Researcher: The target is CST complex subunit TEN1 from Paramuricea clavata: MASKEESEKTADVKYCQILSINEINSACLLYEDRAIRTWGKVISHDIHTQQAIVMDDAGEKLSVNTANIEPYGFTLGLYYNLIGDMVKSEKSIMTLQVRTVTCIDELDIDLFVKALELRRKFLNEKVT

The starting antibody Fv is: VH: QVQLVQSGAEVKKPGSSVKVSCKASGGSSSLLAASWVRQAPGQGLEWMGGINAYFDDVNYAQKFQGRVTITADESSAYMELSSLRSEDTAVYYCATGAYSYNPRLFDYWGQGTLVTVSS VL: DIQMTQSPSTLSASVGDRVTITCRASQNIYDLLAWYQQKPGKAPNLLIYKADALLTGVPSRFSGSGSGTEFTLTISSLQPDDLATYYCQQAYSGLTFGQGTKVEVK

Predicted complex (target, then binder):
């Protein structure tokens, strides 16, 4: 039987939506308190304030709360996969409260985006 | 409940500039992200640009690039439009979205500021 | 730029009628579409976002549907308070409003 910890971790992964930063920012009201997986380039990280900023190739930015993973050694300018929950910060800004990060500096981002697009198209075609 | 209060109506001559302000008050008095939307008399809504002061980001609609400057502080946003023409006569709204640092959904609007450019 | 085209430009309907307003995007915007109501002399109010999600406090007679390039706003039973101009807005790439649909009650 799965442990309580393992069961909660598995349930979180099952409910995560894979969204680009642009998609998150375009309809952020829908994602409050939702589990999200996203990706982008880390352009700043402050260990003392437990904050990071992630940016996509179009310059769209996402605020990230890193409290749950600190201390973490982000390399600025590299791409990361980020999994967490969208929450409202004290400044009324939607922030990804991250639970898991993975460096994807060897991953071809263009191929990942193409694969995601194909996966979405395939799933939509199966709805019928 | 957040309220957005804009500066008063203005009458300007062609070729001059106007600066419209927008101040948040009420519940949360922070205004970290704001957009500017204008509406000419009898016409529709037109997005001009927006700012996120948290990221220090500004984006302008291509039509206004070079003539509009948008700035912000903690509680206020400002829009300055230069080289005014008669077709810039419009009501100028500031708008923001709850929880948005890139305001693309506008659930809070100021009362509007009429700017009249008389030629 | 993504162009948003609304139809009709103006409509008149009686109280209790079902009213449908359509909005067409020049390219796929998925479901990233919002609807606004603007009453005369007032700022616009957000009604619907993500094509079909009603903002809290919006009467249930309002509904939205659609995806891709075609979207509708429906008022199931028109009320006198619904006299307004309605705008769609895409939130996919940049920001573009439709030209508006004026609804007259009569």
């Amino acid at each position: 039987m799965a442990s309580k910890e393992e069961s909660e971790k598995t349930a979180d992964v099952k409910y995560c939506q894979i969204l680009s930063i642009n998609e998150i920012n375009s309809a952020c009201l829908l994602y409050e308190d939702r589990a999200i997986r996203t990706w982008g380039k880390v352009i700043s990280h402050d260990i003392h304030t437990q904050q990071a900023i992630v940016m996509d190739d179009a310059g769209e930015k996402l605020s990230v709360n890193t409290a749950n993973i600190e201390p973490y050694g982000f390399t600025l300018g590299l791409y990361y996969n980020l999994i967490g929950d969208m929450v409202k910060s004290e400044k009324s800004i939607m922030t990804l409260q991250v639970r898991t990060v993975t460096c994807i500096d060897e991953l071809d981002i263009d191929l990942f985006v193409k694969a995601l697009e194909l996966r979405r198209k395939f799933l939509n075609e199966k709805v019928t | 409940q957040v309220q957005l209060v804009q500066s008063g109506a203005e009458v300007k001559k062609p070729g001059s500039s106007v600066k419209v302000s927008c101040k948040a008050s009420g519940g949360s008095s922070s205004l970290l992200a704001a957009s500017w939307v204008r509406q000419a008399p009898g016409q529709g809504l037109e997005w001009m640009g927006g700012i996120n002061a948290y990221f220090d980001d500004v984006n302008y609609a291509q039509k206004f690039q070079g003539r509009v400057t948008i700035t912000a502080d903690e509680s206020s946003a400002y829009m300055e439009l230069s080289s005014l023409r008669s077709e810039d006569t419009a009501v100028y709204y500031c708008a923001t979205g709850a929880y948005s640092y890139n305001p693309r959904l506008f659930d809070y609007w100021g009362q509007g500021t009429l700017v009249t450019v008389s030629s | 730029d993504i162009q948003m085209t609304q139809s009709p430009s103006t409509l008149s309907a009686s109280v209790g009628d079902r009213v449908t307003i359509t909005c067409r995007a020049s390219q796929n915007i998925y479901d990233l579409l919002a609807w606004y109501q603007q009453k005369p002399g007032k700022a616009p109010n957000l009604l619907i976002y993500k094509a079909d999600a009603l903002l809290t406090g919006v009467p249930s007679r309002f509904s939205g549907s659609g995806s891709g390039t075609e979207f509708t706003l429906t008022i199931s039973s028109l009320q006198p308070d619904d006299l307004a101009t309605y705008y769609c807005q895409q939130a996919y790439s940049g920001l573009t409003f439709g030209q508006g649909t004026k609804v007259e009650v009569k």

Modeller: All structures and binding effects here are computed predictions, not experimental findings.

Researcher: Numbering each chain sequentially, heavy-chain Phe55 in CDR-H2 rests against target Ile53 and Lys61, and Tyr101 in CDR-H3 against target Ile93. Do F55H and Y101L together strengthen or weaken the complex?

Modeller: They are predicted to weaken it, so the starting design remains the template for further replacements. No reliable binding arrangement emerges, and this design cannot separate the two effects.

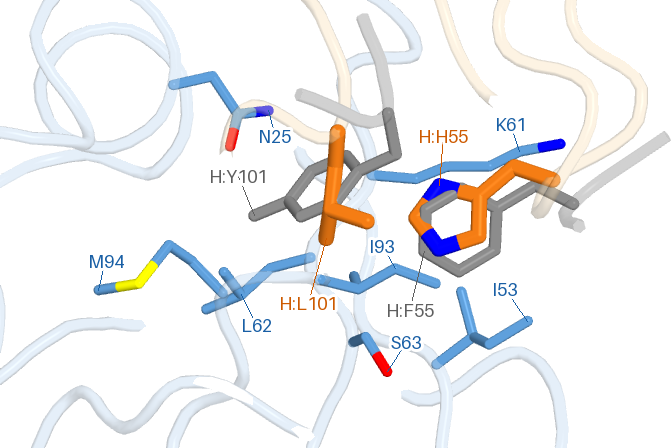
Heavy-chain F55H and Y101L, with old side chains gray, new ones orange, and target residues, including Ile53, Lys61 and Ile93, blue. Here and below, any dashes link polar atoms that lie close in one sampled model; the text goes by what most predictions agree on, which may be fewer bonds.

Researcher: Heavy-chain F55L alone replaces that ring beside target Ile53 and Lys61. Does this variant lose affinity?

Modeller: Yes, predicted affinity is lost, and again the antibody's placement is uncertain. Leucine is still hydrophobic, which suggests that phenylalanine's size or flat shape matters too.

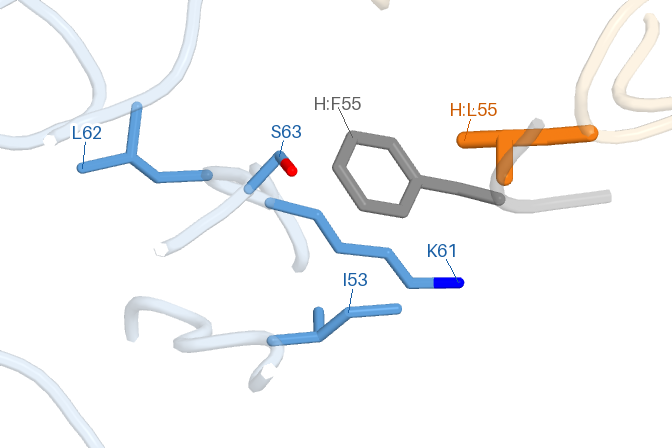
Heavy-chain F55L beside target Ile53, Lys61, Leu62 and Ser63.

Researcher: Light-chain Leu32 in CDR-L1 touches Ser26 on a target helix. Is L32I affinity-enhancing, affinity-reducing or affinity-neutral?

Modeller: Affinity-enhancing in the model, and it enters the template. Isoleucine still touches Ser26, while the backbone of light-chain Ala91 loses its hydrogen bond to that serine. These contacts do not explain the gain.

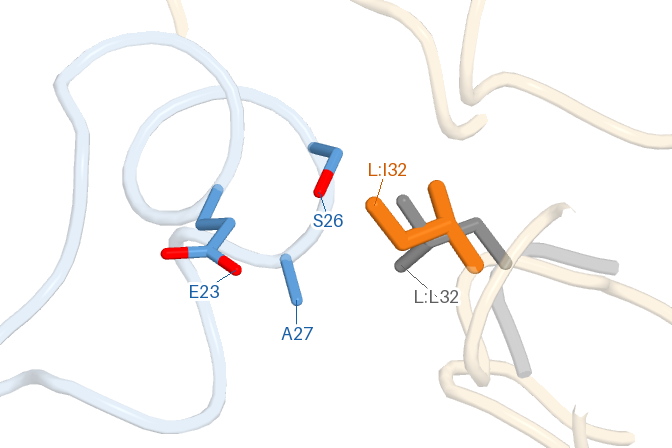
Light-chain L32I beside target Glu23, Ser26 and Ala27.

Researcher: In this template, heavy-chain Tyr101 lies against target Ser63 and Ile93 and hydrogen-bonds to the Ser63 backbone. Is binding preserved with Y101N?

Modeller: Predicted binding is preserved and improved, so Y101N is carried forward. Asparagine contacts target Ile93 and Met94 and hydrogen-bonds to the Met94 backbone. Heavy-chain Leu32, Tyr54 and Tyr99 gain contacts with target Lys91, Ser63 and Cys28, respectively. A small amide may suit this strand's backbone while letting neighbouring residues settle closer.

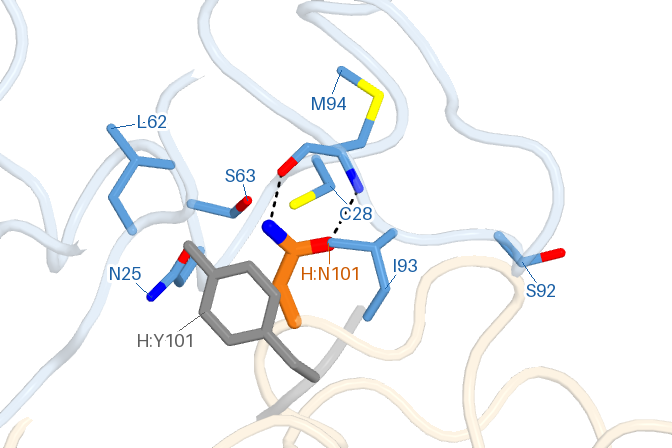
Heavy-chain Y101N beside target Ser63, Ile93 and Met94.

Researcher: Light-chain framework Tyr49 covers target Ala27, Leu29 and Leu30, while Ala91 in CDR-L3 only grazes target Asn22. Do Y49I and A91L together strengthen or weaken the complex?

Modeller: They strengthen the modelled complex, and both join the template. Ile49 covers the same hydrophobic patch, and Leu91 reaches target Ser26. Heavy-chain Tyr99 gains contact with target Glu32, and heavy-chain Ser100 hydrogen-bonds to the target Lys91 backbone. Meanwhile, heavy-chain Leu32 loses its packing against target Lys91 and Ile93, and light-chain Ile32 leaves Ser26. The aliphatic pair may fit the helical surface better, but neither replacement can be credited alone.

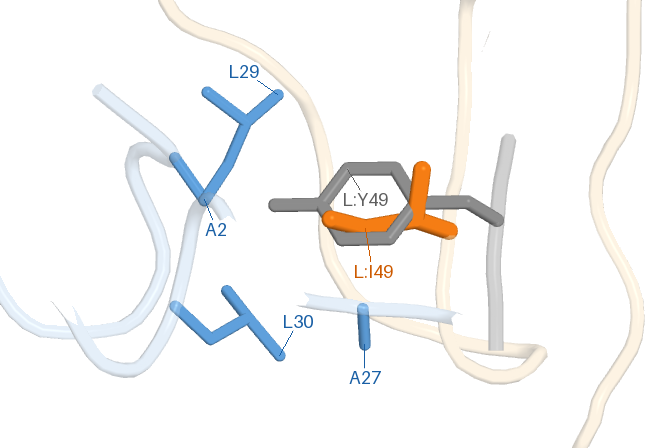
Light-chain Y49I beside target Ala27, Leu29 and Leu30.

Researcher: Heavy-chain Leu105 in CDR-H3 sits against target Ser26 and Ala27. Does the L105M variant lose affinity?

Modeller: No, predicted affinity is preserved, though without a gain the template keeps leucine. Methionine extends the contact to target Cys28 and Leu29, while heavy-chain Tyr99 loses its packing against target Glu32. These changes may offset each other.

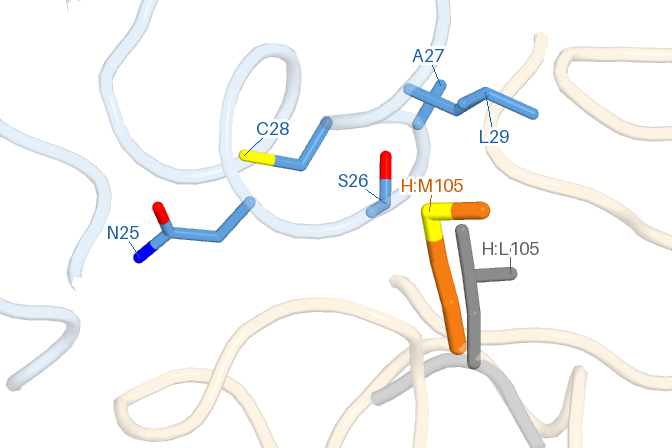
Heavy-chain L105M beside target Ser26, Ala27, Cys28 and Leu29.

Researcher: Light-chain Asp31 in CDR-L1 has no consistent contact with the target. How would you categorise D31S?

Modeller: As affinity-neutral by prediction, so it is not adopted. Serine finds no stable partner either, which probably explains the tolerance. Nearby, light-chain Ile32 meets target Glu23 and light-chain Lys50 hydrogen-bonds to target Tyr31, while heavy-chain Tyr99 loses its packing with target Glu32.

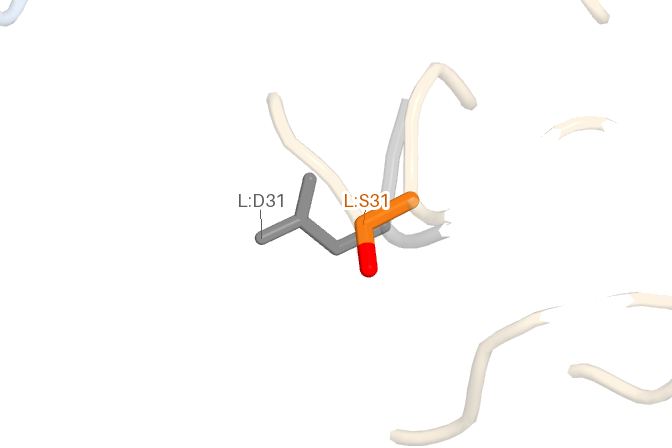
Light-chain D31S, with no target residue near enough to draw.

Researcher: Heavy-chain Leu32 in CDR-H1 just brushes target Ile93. Heavy-chain Asn102 in CDR-H3 rests against target Asn25 and hydrogen-bonds to its backbone. Is binding preserved with L32S and N102S together?

Modeller: Yes, it is essentially preserved in the model, and the template stands. Both serines make only marginal contact, but heavy-chain Asn101 now hydrogen-bonds to target Asn25 and touches it and Cys28, possibly compensating. Heavy-chain Tyr99 and Leu105 lose packing against target Glu32 and Ser26, respectively.

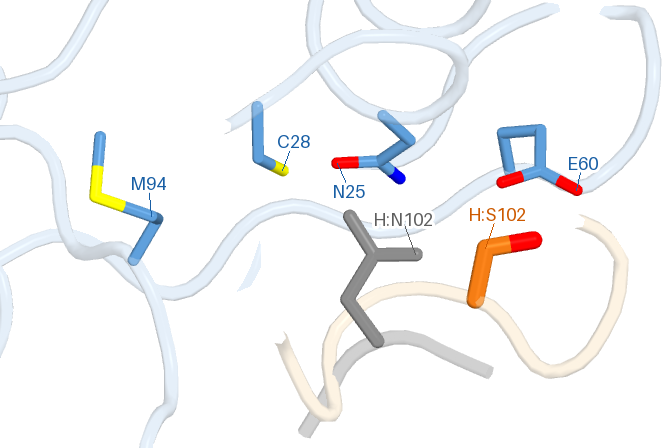
Heavy-chain N102S beside target Asn25, Cys28, Glu60 and Met94.

Researcher: Does heavy-chain L32S alone, removing the leucine near target Ile93, strengthen or weaken the complex?

Modeller: It is predicted to do neither, and the template is unchanged. Serine makes no lasting contact, so the leucine's slight touch seems to contribute little.

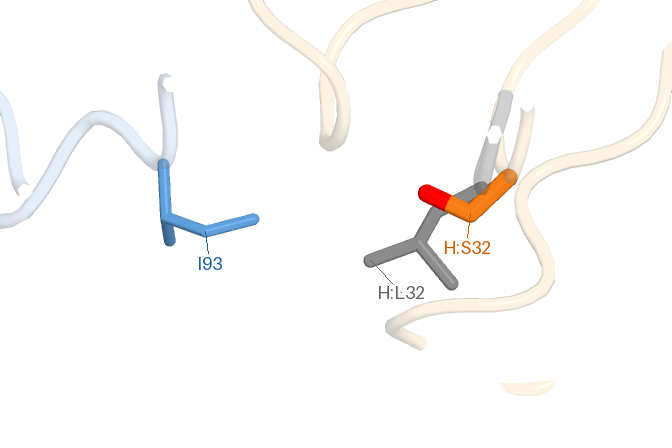
Heavy-chain L32S beside target Ile93.

Researcher: Heavy-chain N102S replaces the asparagine bonded to target Asn25, and light-chain D31S an aspartate with no regular partner. Does a design with both lose affinity?

Modeller: No, computed affinity stays about level, and neither is carried forward. Ser102 hydrogen-bonds to target Glu60, heavy-chain Asn101 again picks up Asn25, and Ser31 remains unengaged. Among other shifts, heavy-chain Ser100 trades its bond to the target Lys91 backbone for contact with target Ile93. CDR-H3 appears to have alternative polar arrangements of similar value.

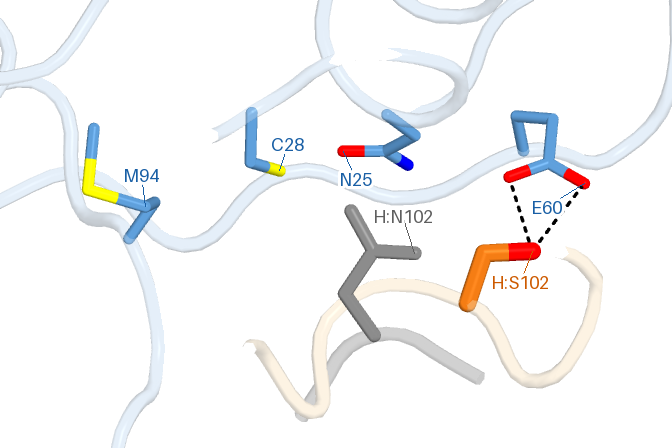
Heavy-chain N102S with target Asn25, Cys28, Glu60 and Met94.

Researcher: Heavy-chain Asp107 in CDR-H3 and light-chain Leu55 in CDR-L2 each skim target Leu29. Is D107S with L55A affinity-enhancing, affinity-reducing or affinity-neutral?

Modeller: The prediction is affinity-neutral, leaving the template as it is. Ser107 still skims Leu29, and Ala55 has no persistent contact. Heavy-chain Leu105 reaches Leu29, while light-chain Lys50 gains a salt bridge to target Glu23 and contact with target Ala27. Both replaced positions seem peripheral.

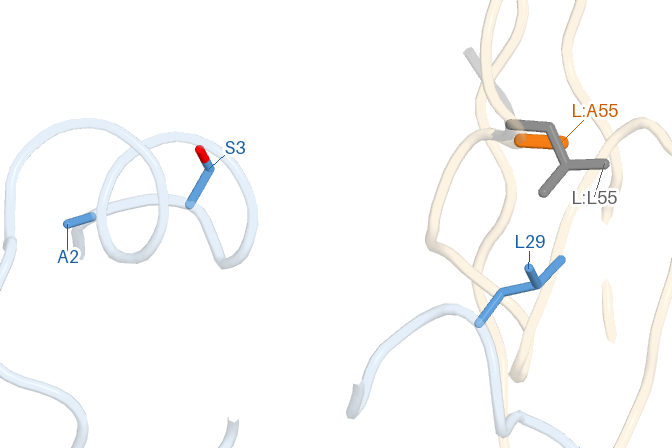
Light-chain L55A beside target Ala2, Ser3 and Leu29.

Researcher: Heavy-chain Tyr54 in CDR-H2 lies against target Ser63 and Ile93 and hydrogen-bonds to Ser63. Is binding preserved in the Y54F variant?

Modeller: Yes, predicted binding is essentially preserved, and the template retains tyrosine. Phenylalanine keeps both packing contacts without the hydrogen bond, suggesting that the hydroxyl adds little.

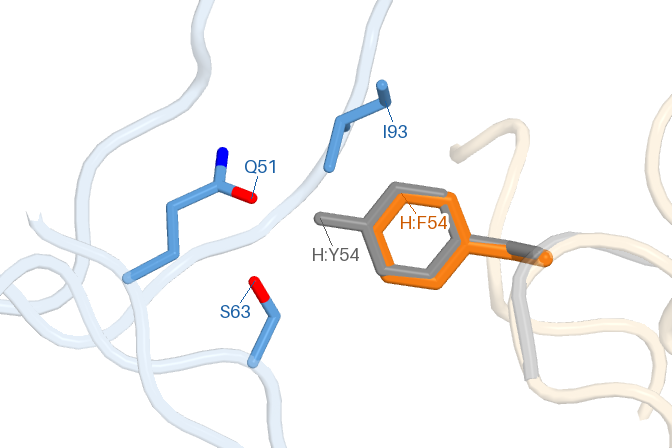
Heavy-chain Y54F beside target Gln51, Ser63 and Ile93.

Researcher: In CDR-H3, heavy-chain Tyr99 nestles among target Cys28, Leu29, Glu32, Lys88 and Met94, hydrogen-bonding to Glu32. Heavy-chain Arg104 hydrogen-bonds to target Asn22 and forms a salt bridge with target Glu60. Do Y99L and R104H together strengthen or weaken the complex?

Modeller: They weaken the predicted complex and are not kept. Leucine retains most of the packing and adds target Ser92, but loses Glu32. Histidine, shorter than arginine and mostly uncharged, holds no steady contact. The bond from heavy-chain Ser100 to the target Lys91 backbone also goes. Lost polar interactions are a plausible cause, though each replacement's share is unknown.

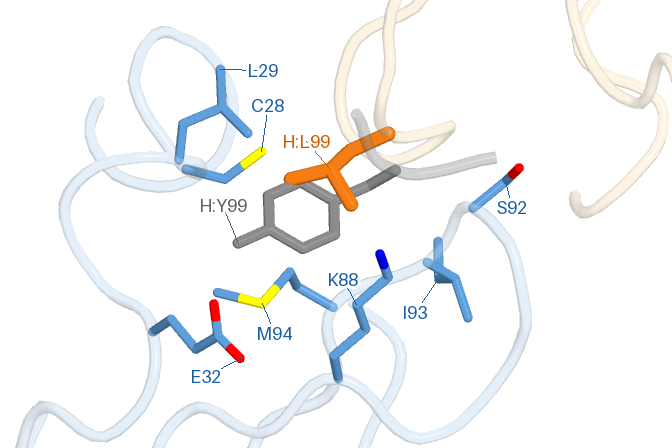
Heavy-chain Y99L among target Cys28, Leu29, Glu32, Lys88 and Met94.

Researcher: Heavy-chain Phe55 now lies across target Ile53, Lys61, Leu62 and Ser63. Does the F55R variant lose affinity?

Modeller: Yes, modelled affinity is lost, so phenylalanine stays. Arginine touches Lys61 and hydrogen-bonds to Ser63, but gives up Ile53 and Leu62. Among other rearrangements, heavy-chain Asp57 loses its salt bridge with Lys61. A positive charge beside that lysine may be unfavourable, and a preference for a nonpolar aromatic ring would also fit the leucine and histidine designs.

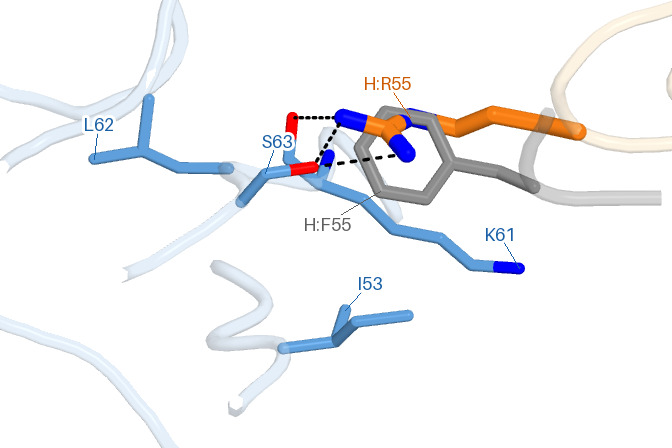
Heavy-chain F55R beside target Ile53, Lys61, Leu62 and Ser63.

Researcher: Light-chain Ala53 in CDR-L2 touches target Leu30. Which category does A53V fall into?

Modeller: It is expected to be affinity-neutral and is not adopted. Valine touches the same leucine, so its extra bulk apparently adds nothing useful.

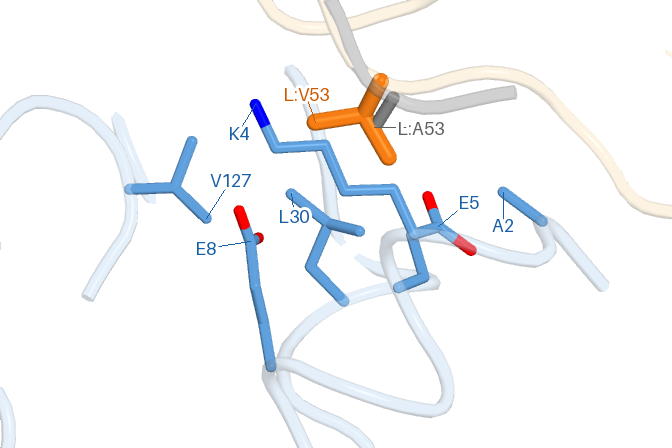
Light-chain A53V with target residues including Leu30.

Researcher: Which design is best overall?

Modeller: The template with heavy-chain Y101N and light-chain L32I, Y49I and A91L, which is predicted to bind far better than the start, with a confidently modelled interface: VH: QVQLVQSGAEVKKPGSSVKVSCKASGGSSSLLAASWVRQAPGQGLEWMGGINAYFDDVNYAQKFQGRVTITADESSAYMELSSLRSEDTAVYYCATGAYSNNPRLFDYWGQGTLVTVSS VL: DIQMTQSPSTLSASVGDRVTITCRASQNIYDILAWYQQKPGKAPNLLIIKADALLTGVPSRFSGSGSGTEFTLTISSLQPDDLATYYCQQLYSGLTFGQGTKVEVK

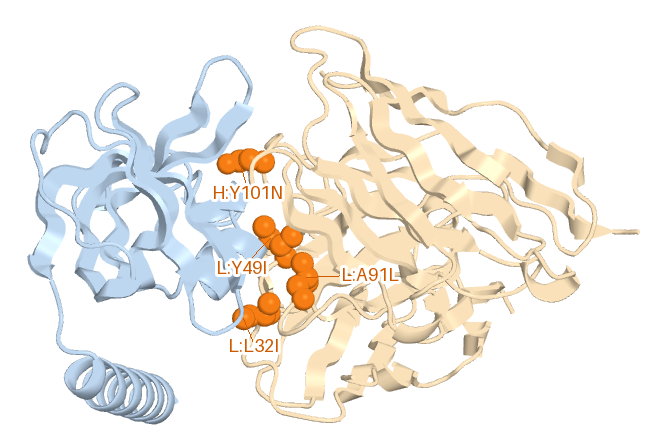
The final complex, with the target pale blue, the binder pale orange and side chains that differ from the start as orange spheres.

Researcher: What does this target want from a binder?

Modeller: On the target's strands, the predictions favour phenylalanine at heavy-chain 55 over Ile53 and Lys61, with heavy-chain Asp57 pairing with that lysine. Either tyrosine or phenylalanine serves at heavy-chain 54, and a small amide at heavy-chain 101 suits the target Met94 backbone.

On the helical surface from target Ser26 to Leu30, they favour aliphatic light-chain residues: Ile32, and Ile49 with Leu91 as a pair. They also favour keeping heavy-chain Tyr99 and Arg104, which reach target Glu32 and Glu60, respectively.

The predictions argue against leucine or arginine at heavy-chain 55, and against the heavy-chain pairs F55H with Y101L and Y99L with R104H. Trimming peripheral side chains, or replacing heavy-chain Asn102 with serine or Leu105 with methionine, is tolerated but brings no predicted gain.